Student: How does a binder grip a helical surface where leucine, valine and methionine lie among glutamates and lysines?

Tutor: It has to cover the nonpolar patches without stranding the charges beside them. The target here is a SUKH-4 immunity protein of a toxin-antitoxin system from Cytophagales. All structures and binding changes we discuss are computed, with no measurement to confirm them.

Student: The target sequence is: MISHIKSDKSSDQLIRELMDLNIEVGMVEFTDKEDLLRLPSSFEKIGNFELDILAIDIDSELVVMIDHDKPDFIMGKVAQNITQFVEALKLIEAFFEMSMEDDELYADEEAMRKVTSKSSSIAGDQDYLWFYDMMLGI

The starting minibinder, our first baseline, is: MTLLEFAKELAKEENGEPYKVYSSEDGSKVMFFFDNGDIWYFEIEEDGNTLYAFKIRFTEDGSVKLEAFEVIQ

This is the structural model for those sequences.
């Protein structure tokens, strides 16, 4: 579970740990599995969201999502860096764990929006909200 | 003491009363929403005769804090 991952380490160590443990949160999977699409050298793959690619922009450290069919198309920014992405996903994981046990939470759109807004804030900016909304299907 | 009772006591001491409270049917998971924007998540785990609570606090400043507690039922 991502909640047990300590993120007070280098980005390289954090990524290696996530991949080695095959950490998954909803549709997010941390993996270095080869995609059919070859990424530009400016991106370092960290995983997938379904078929789409999660990567780090090497120059900016931003976590981005890249369309699996369009190699030069960034679908959007996801987090300020890998550390804040991991921390944001801890809240998403907690929500999923709680929602599996409480049908009222799963139906509580206000709570869902608080969770995605908070996750986006943890990820570093409200510009990342689109991703966390998508993770919760709102 | 249940996880929910433990969590409420801790909230009273540290952050005040949550305005939304969710608890799993088996009492193993609790989630609190606070007016200050904090979200707390608790998950209980049994190890022999001892219950442990893992608390994750998601704060308004964007920090995420994990704590572990020995909980007496």
């Amino acid at each position: 579970m991502i909640s047990h991952i300590k993120s007070d380490k280098s980005s390289d160590q954090l990524i290696r740990e996530l991949m080695d443990l095959n950490i998954e949160v909803g549709m997010v999977e941390f993996t270095d599995k080869e995609d059919l699409l070859r990424l530009p050298s400016s991106f370092e793959k960290i995983g997938n969201f379904e078929l789409d690619i999660l990567a780090i922009d090497i120059d900016s450290e931003l976590v981005v999502m890249i369309d699996h069919d369009k190699p030069d198309f960034i679908m959007g920014k996801v987090a300020q860096n890998i550390t804040q992405f991991v921390e944001a996903l801890k809240l998403i994981e907690a929500f999923f764990e709680m929602s599996m046990e409480d049908d009222e939470l799963y139906a509580d759109e206000e709570a869902m929006r608080k969770v995605t807004s908070k996750s986006s804030s943890i990820a570093g900016d409200q510009d990342y909200l689109w991703f966390y909304d998508m993770m919760l299907g709102i | 003491m249940t996880l929910l009772e433990f969590a409420k006591e801790l909230a009273k001491e540290e952050n005040g009363e949550p305005y939304k409270v969710y608890s799993s049917e088996d009492g193993s998971k609790v989630m609190f929403f606070f007016d200050n924007g904090d979200i707390w998540y608790f998950e209980i785990e049994e190890d022999g005769n001892t219950l442990y609570a893992f608390k994750i606090r998601f704060t308004e400043d964007g920090s995420v804090k994990l704590e572990a507690f020995e909980v007496i039922q």

What happens if the binder takes K to R at position 29 and F to I at position 33?

Tutor: A large predicted loss. On the second strand, R29 adds salt bridges to target E97 and E101, but I33 loses the hold F33 has on target L105 and V115. The smaller side chain probably leaves that nonpolar patch underfilled.

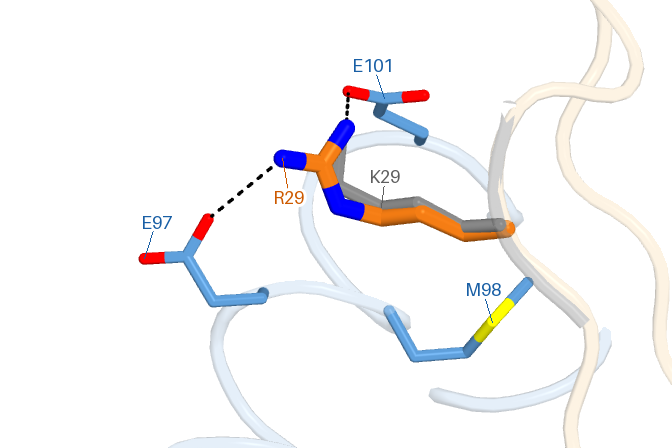
K to R at position 29 beside target E97, M98 and E101, with the old side chain gray, the new orange and target residues blue. In every panel, a dashed line is a polar contact in that particular model; some don't hold up in repeat predictions, and the text doesn't count them.

Student: And K to V at position 29 with V to W at position 64?

Tutor: That is predicted to impair binding. The short V29 no longer reaches target E97. W64, on the fifth strand, hydrogen-bonds to target E87 and meets K90, but both it and binder F58 lose target I122, perhaps through crowding.

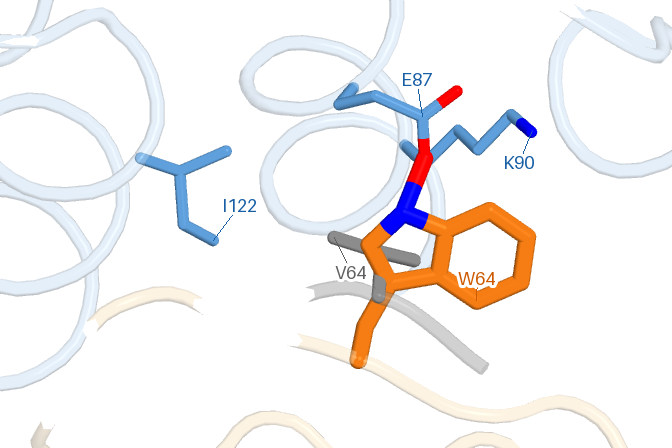
V to W at position 64, with target E87, K90 and I122.

Student: What about K to N at position 20 and F to E at position 33?

Tutor: This mutant is expected to be a much weaker binder. N20, on the first strand, gives up salt bridges to target D108 and E110. E33 only grazes target K114, abandoning L105, A111 and V115, which likely make poor company for a carboxylate.

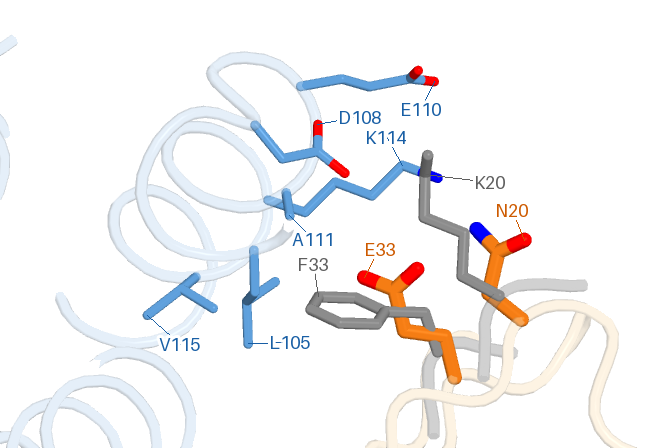
F to E at position 33 and K to N at position 20, with target L105, D108, E110 and V115.

Student: Suppose we combine S to M at position 24, K to I at position 29 and I to Q at position 39?

Tutor: The predicted loss is large, and the mutant cannot be placed reliably, so its contacts are unknown. In the baseline, I39 on the third strand lies against target L91, V115 and K118. A polar amide may suit that spot badly, though the other substitutions could contribute.

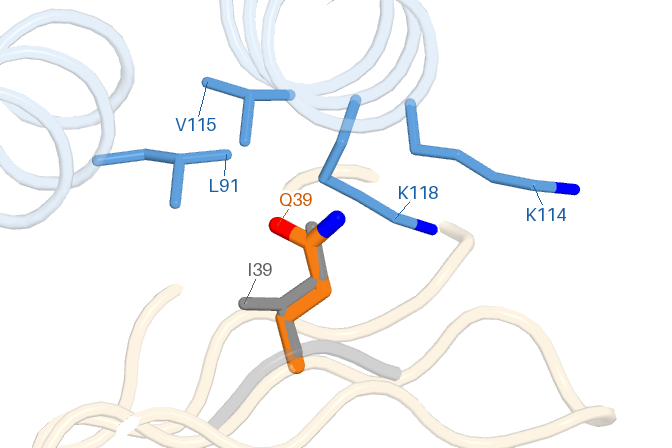
I to Q at position 39, overlaid on the baseline pose, with target L91, V115 and K118.

Student: How about Y to F at position 19, S to F at position 24 and F to E at position 33?

Tutor: Together they are predicted to be strongly deleterious. The binder shifts, and F19 skims target K114 as the tyrosine does. Loop residue F24 extends from target E101 to E97 and M98, but E33 again forfeits the L105 and V115 patch, the likeliest cause.

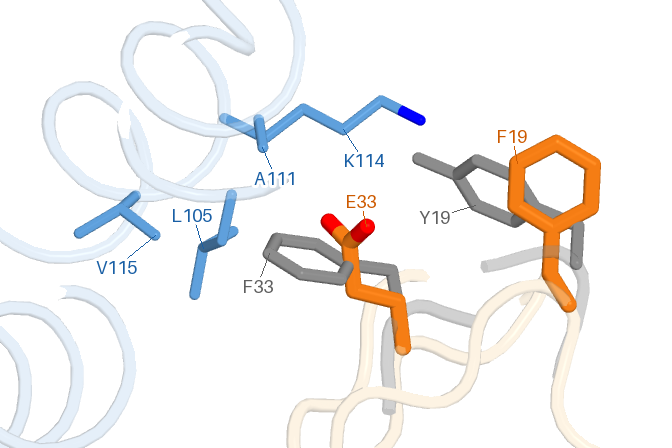
F to E at position 33 and Y to F at position 19, with target L105, A111, K114 and V115.

Student: And V to I at position 30 with I to F at position 39?

Tutor: A weaker binder is expected. Position 30 stays marginal. F39 keeps the isoleucine's partners and adds target K114, yet binder M31 loses target A94 and binder K29 loses E101. The ring may be too bulky for the neighboring strand to settle.

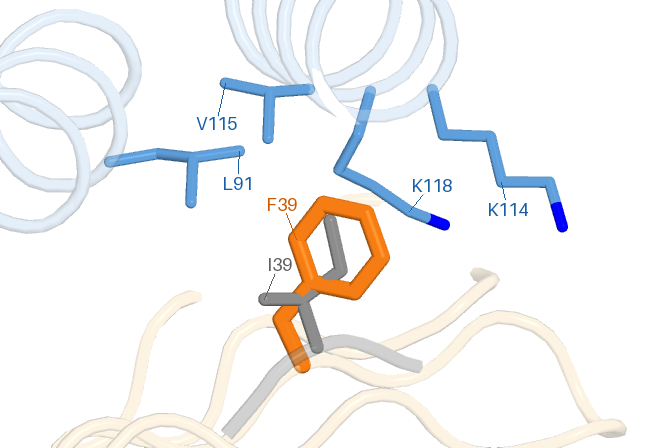
I to F at position 39, with target L91, K114, V115 and K118.

Student: What of K to M at position 29 and E to L at position 43?

Tutor: The pair is predicted to improve binding and becomes the baseline. M29 keeps target E97, M98 and E101, plausibly because it is long and flexible like lysine. L43, on the third strand, removes a negative charge near target E97. The pose also shifts, bringing binder Y52 and F54 onto target L14 and L18, so neither substitution earns sole credit.

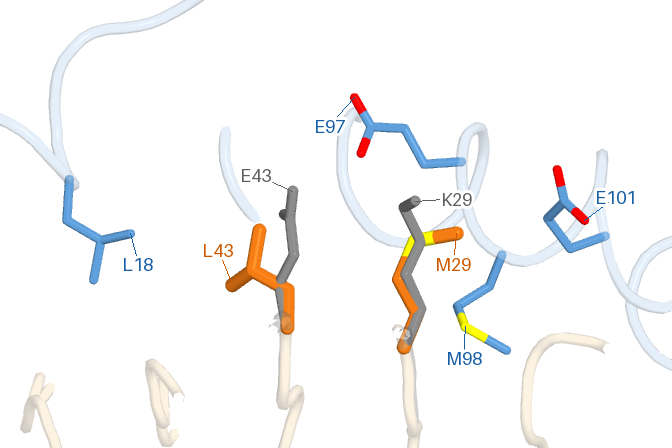
K to M at position 29 and E to L at position 43, with the old binder overlaid on the new pose, beside target L18, E97, M98 and E101.

Student: And E to D at position 17 with K to I at position 55?

Tutor: These are predicted to be neutral, so the baseline stays. Neither the loop position nor the fourth-strand position has lasting contact with the target, before or after.

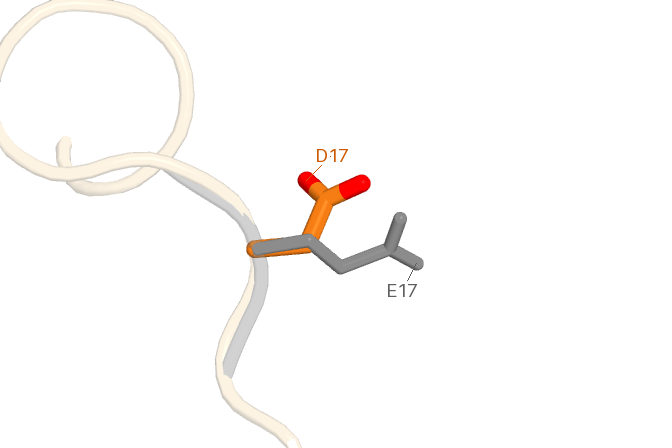
E to D at position 17, with no target residue near enough to draw.

Student: What about L to I at position 10 with E to D at position 17?

Tutor: Predicted binding is essentially unchanged, and neither is kept. Both are conservative swaps away from the interface, position 10 being in the binder's helix.

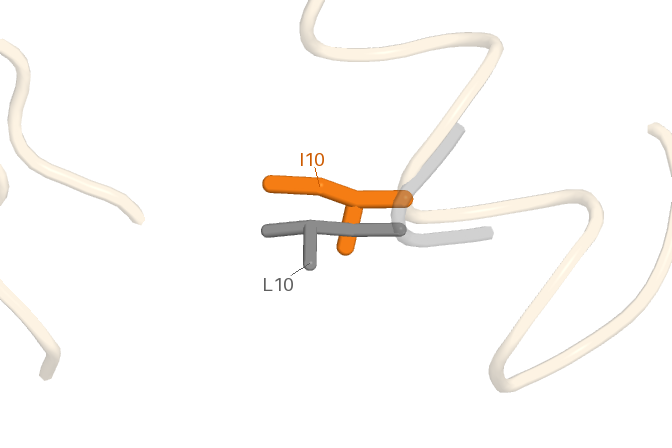
L to I at position 10, with no target residue in range.

Student: Take I to G at position 39, I to T at position 44 and E to D at position 60.

Tutor: That is predicted to impair binding severely, with no trustworthy arrangement of the complex. Binder I44 and E60 are peripheral in the baseline, so I suspect glycine, which offers target L91 and V115 no side chain and can destabilize a strand.

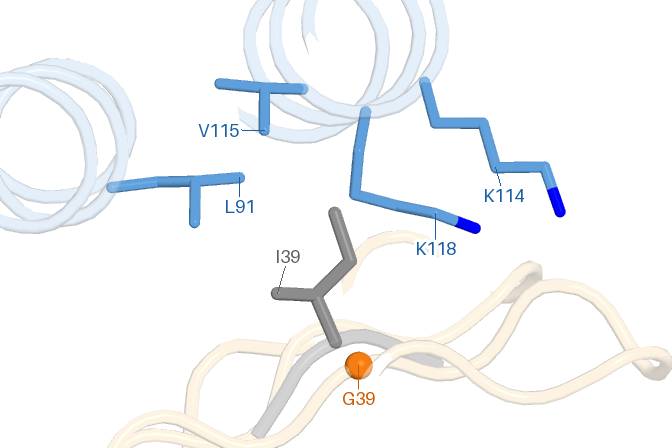
I to G at position 39, with target L91, K114, V115 and K118.

Student: And L to K at position 3, L to E at position 43 and E to R at position 70?

Tutor: A predicted gain, and all three enter the baseline. K3 in the helix and R70 on the fifth strand trade faint contacts for none. The pose moves again, releasing target L14 and L18. The restored E43 now hydrogen-bonds to target H4, binder F54 rests on target S3 and H4, and the binder's S23 backbone bonds to target D102. The value of position 43 seems to depend on the pose.

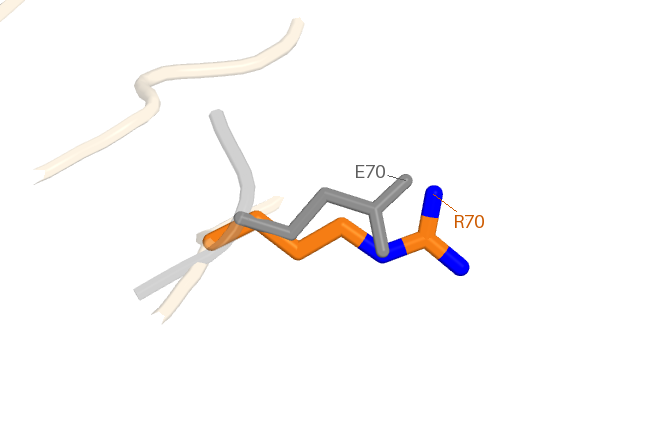
E to R at position 70, with the old binder overlaid on the new pose and no target residue nearby.

Student: What follows from M to F at position 29, I to T at position 39 and F to I at position 58?

Tutor: A far weaker binder is expected, and its position is uncertain. Baseline F58, on the fourth strand, covers target K90, L91 and I122. Shrinking both it and I39 could uncover L91, though F29 might also fit poorly.

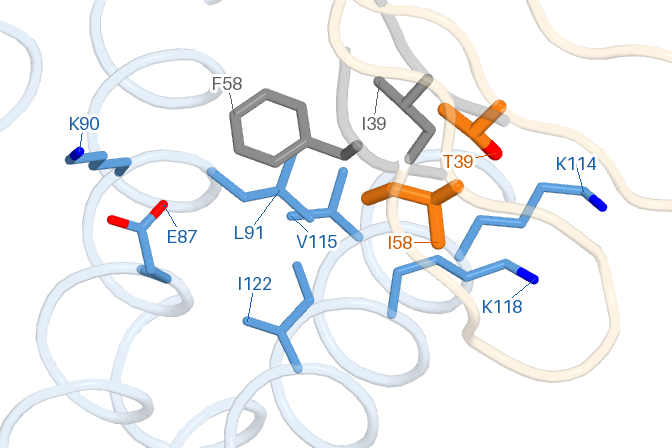
F to I at position 58 and I to T at position 39, with target K90, L91, V115 and I122.

Student: How about G to Y at position 37 and V to K at position 64?

Tutor: The predicted loss is substantial. Y37 preserves the third strand's backbone hydrogen bond to target K118, but K64 leaves target E87 and I122, and binder E43 and F54 lose target H4. A compact nonpolar residue at position 64 probably matters more than a charge opposite to E87.

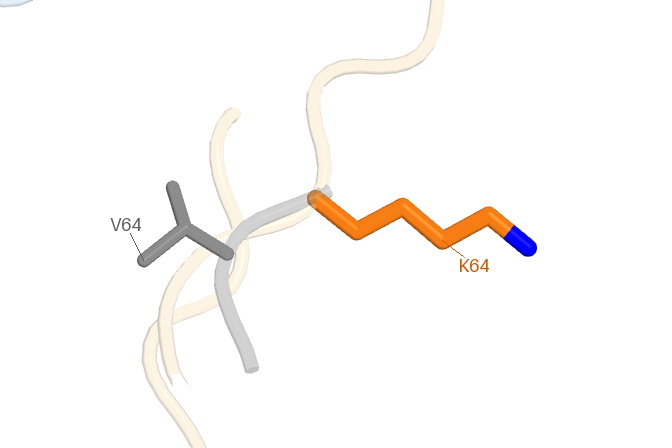
V to K at position 64, with the old binder overlaid on the new pose and no target residue close by.

Student: And K to V at position 20 with F to Y at position 54?

Tutor: They are predicted to be highly deleterious. V20 cannot form the salt bridge to target D108, and Y54, on the fourth strand, comes away from target S3 and H4. Either could be responsible.

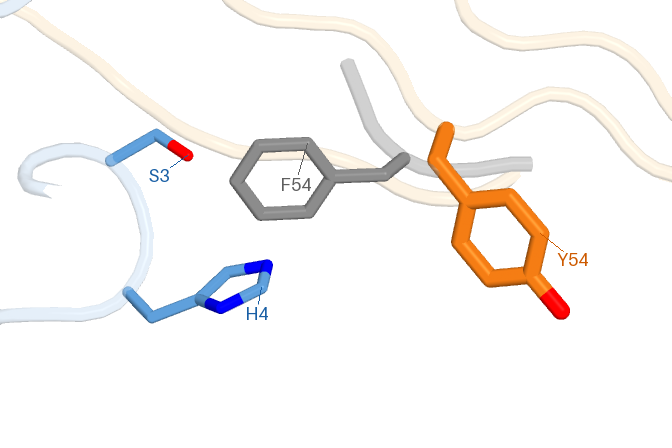
F to Y at position 54, with target S3 and H4.

Student: Consider K to E at position 20, S to F at position 23 and F to M at position 58.

Tutor: That is predicted to impair binding greatly, and no dependable pose emerges. E20 would presumably repel target D108, F23 adds bulk near target D102, and M58 removes the ring from target L91 and I122.

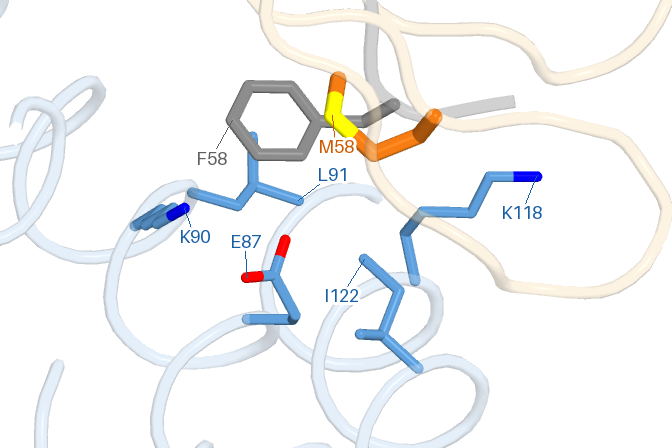
F to M at position 58, with target K90, L91 and I122.

Student: What about S to D at position 23 and F to H at position 58?

Tutor: A large loss is predicted. D23, on the first strand, loses the backbone bond to target D102 and brings a negative charge to an acidic region. H58 just brushes target K118, apparently too small and polar to cover L91 and I122.

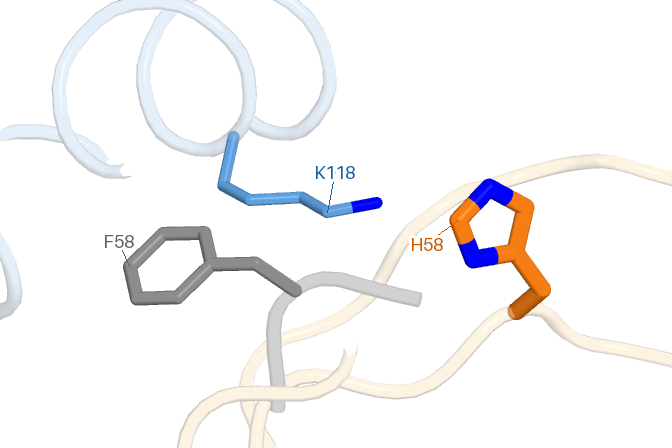
F to H at position 58, with the old binder overlaid on the new pose, beside target K118.

Student: Which design comes out best overall?

Tutor: The one carrying L to K at position 3, K to M at position 29 and E to R at position 70. It is expected to be a much stronger binder than the start, and its interface is modelled with confidence.

Its sequence is: MTKLEFAKELAKEENGEPYKVYSSEDGSMVMFFFDNGDIWYFEIEEDGNTLYAFKIRFTEDGSVKLEAFRVIQ

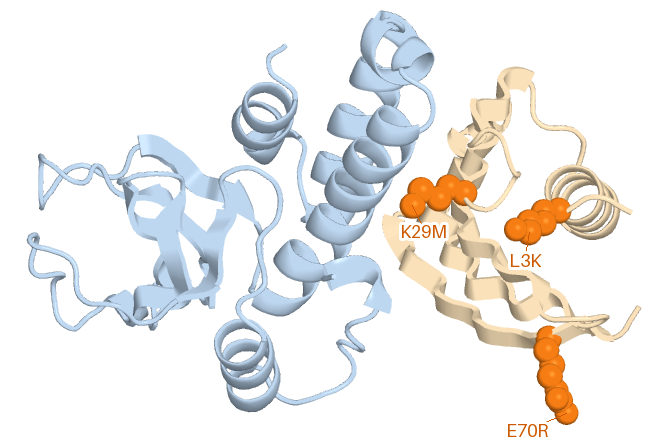
The final complex, with the target pale blue, the binder pale orange and side chains that differ from the start as orange spheres.

Student: So what does this target want?

Tutor: The predictions favor a sheet with a nonpolar center: binder F33 over target L105 and V115, I39 over L91 and V115, F58 over L91 and I122, and a compact V64 against I122. Binder M29, M31 and Y22 cover target M98, and F54 meets target S3 and H4.

Around that center, they favor a positive residue at binder position 20 for target D108, a small uncharged one at position 23, and backbone bonds from binder G37 and T59 to target K118. They disfavor smaller or polar replacements at positions 33, 39 and 58, and extra bulk at 39 and 64. Because the substitutions come in groups, each preference is an inference.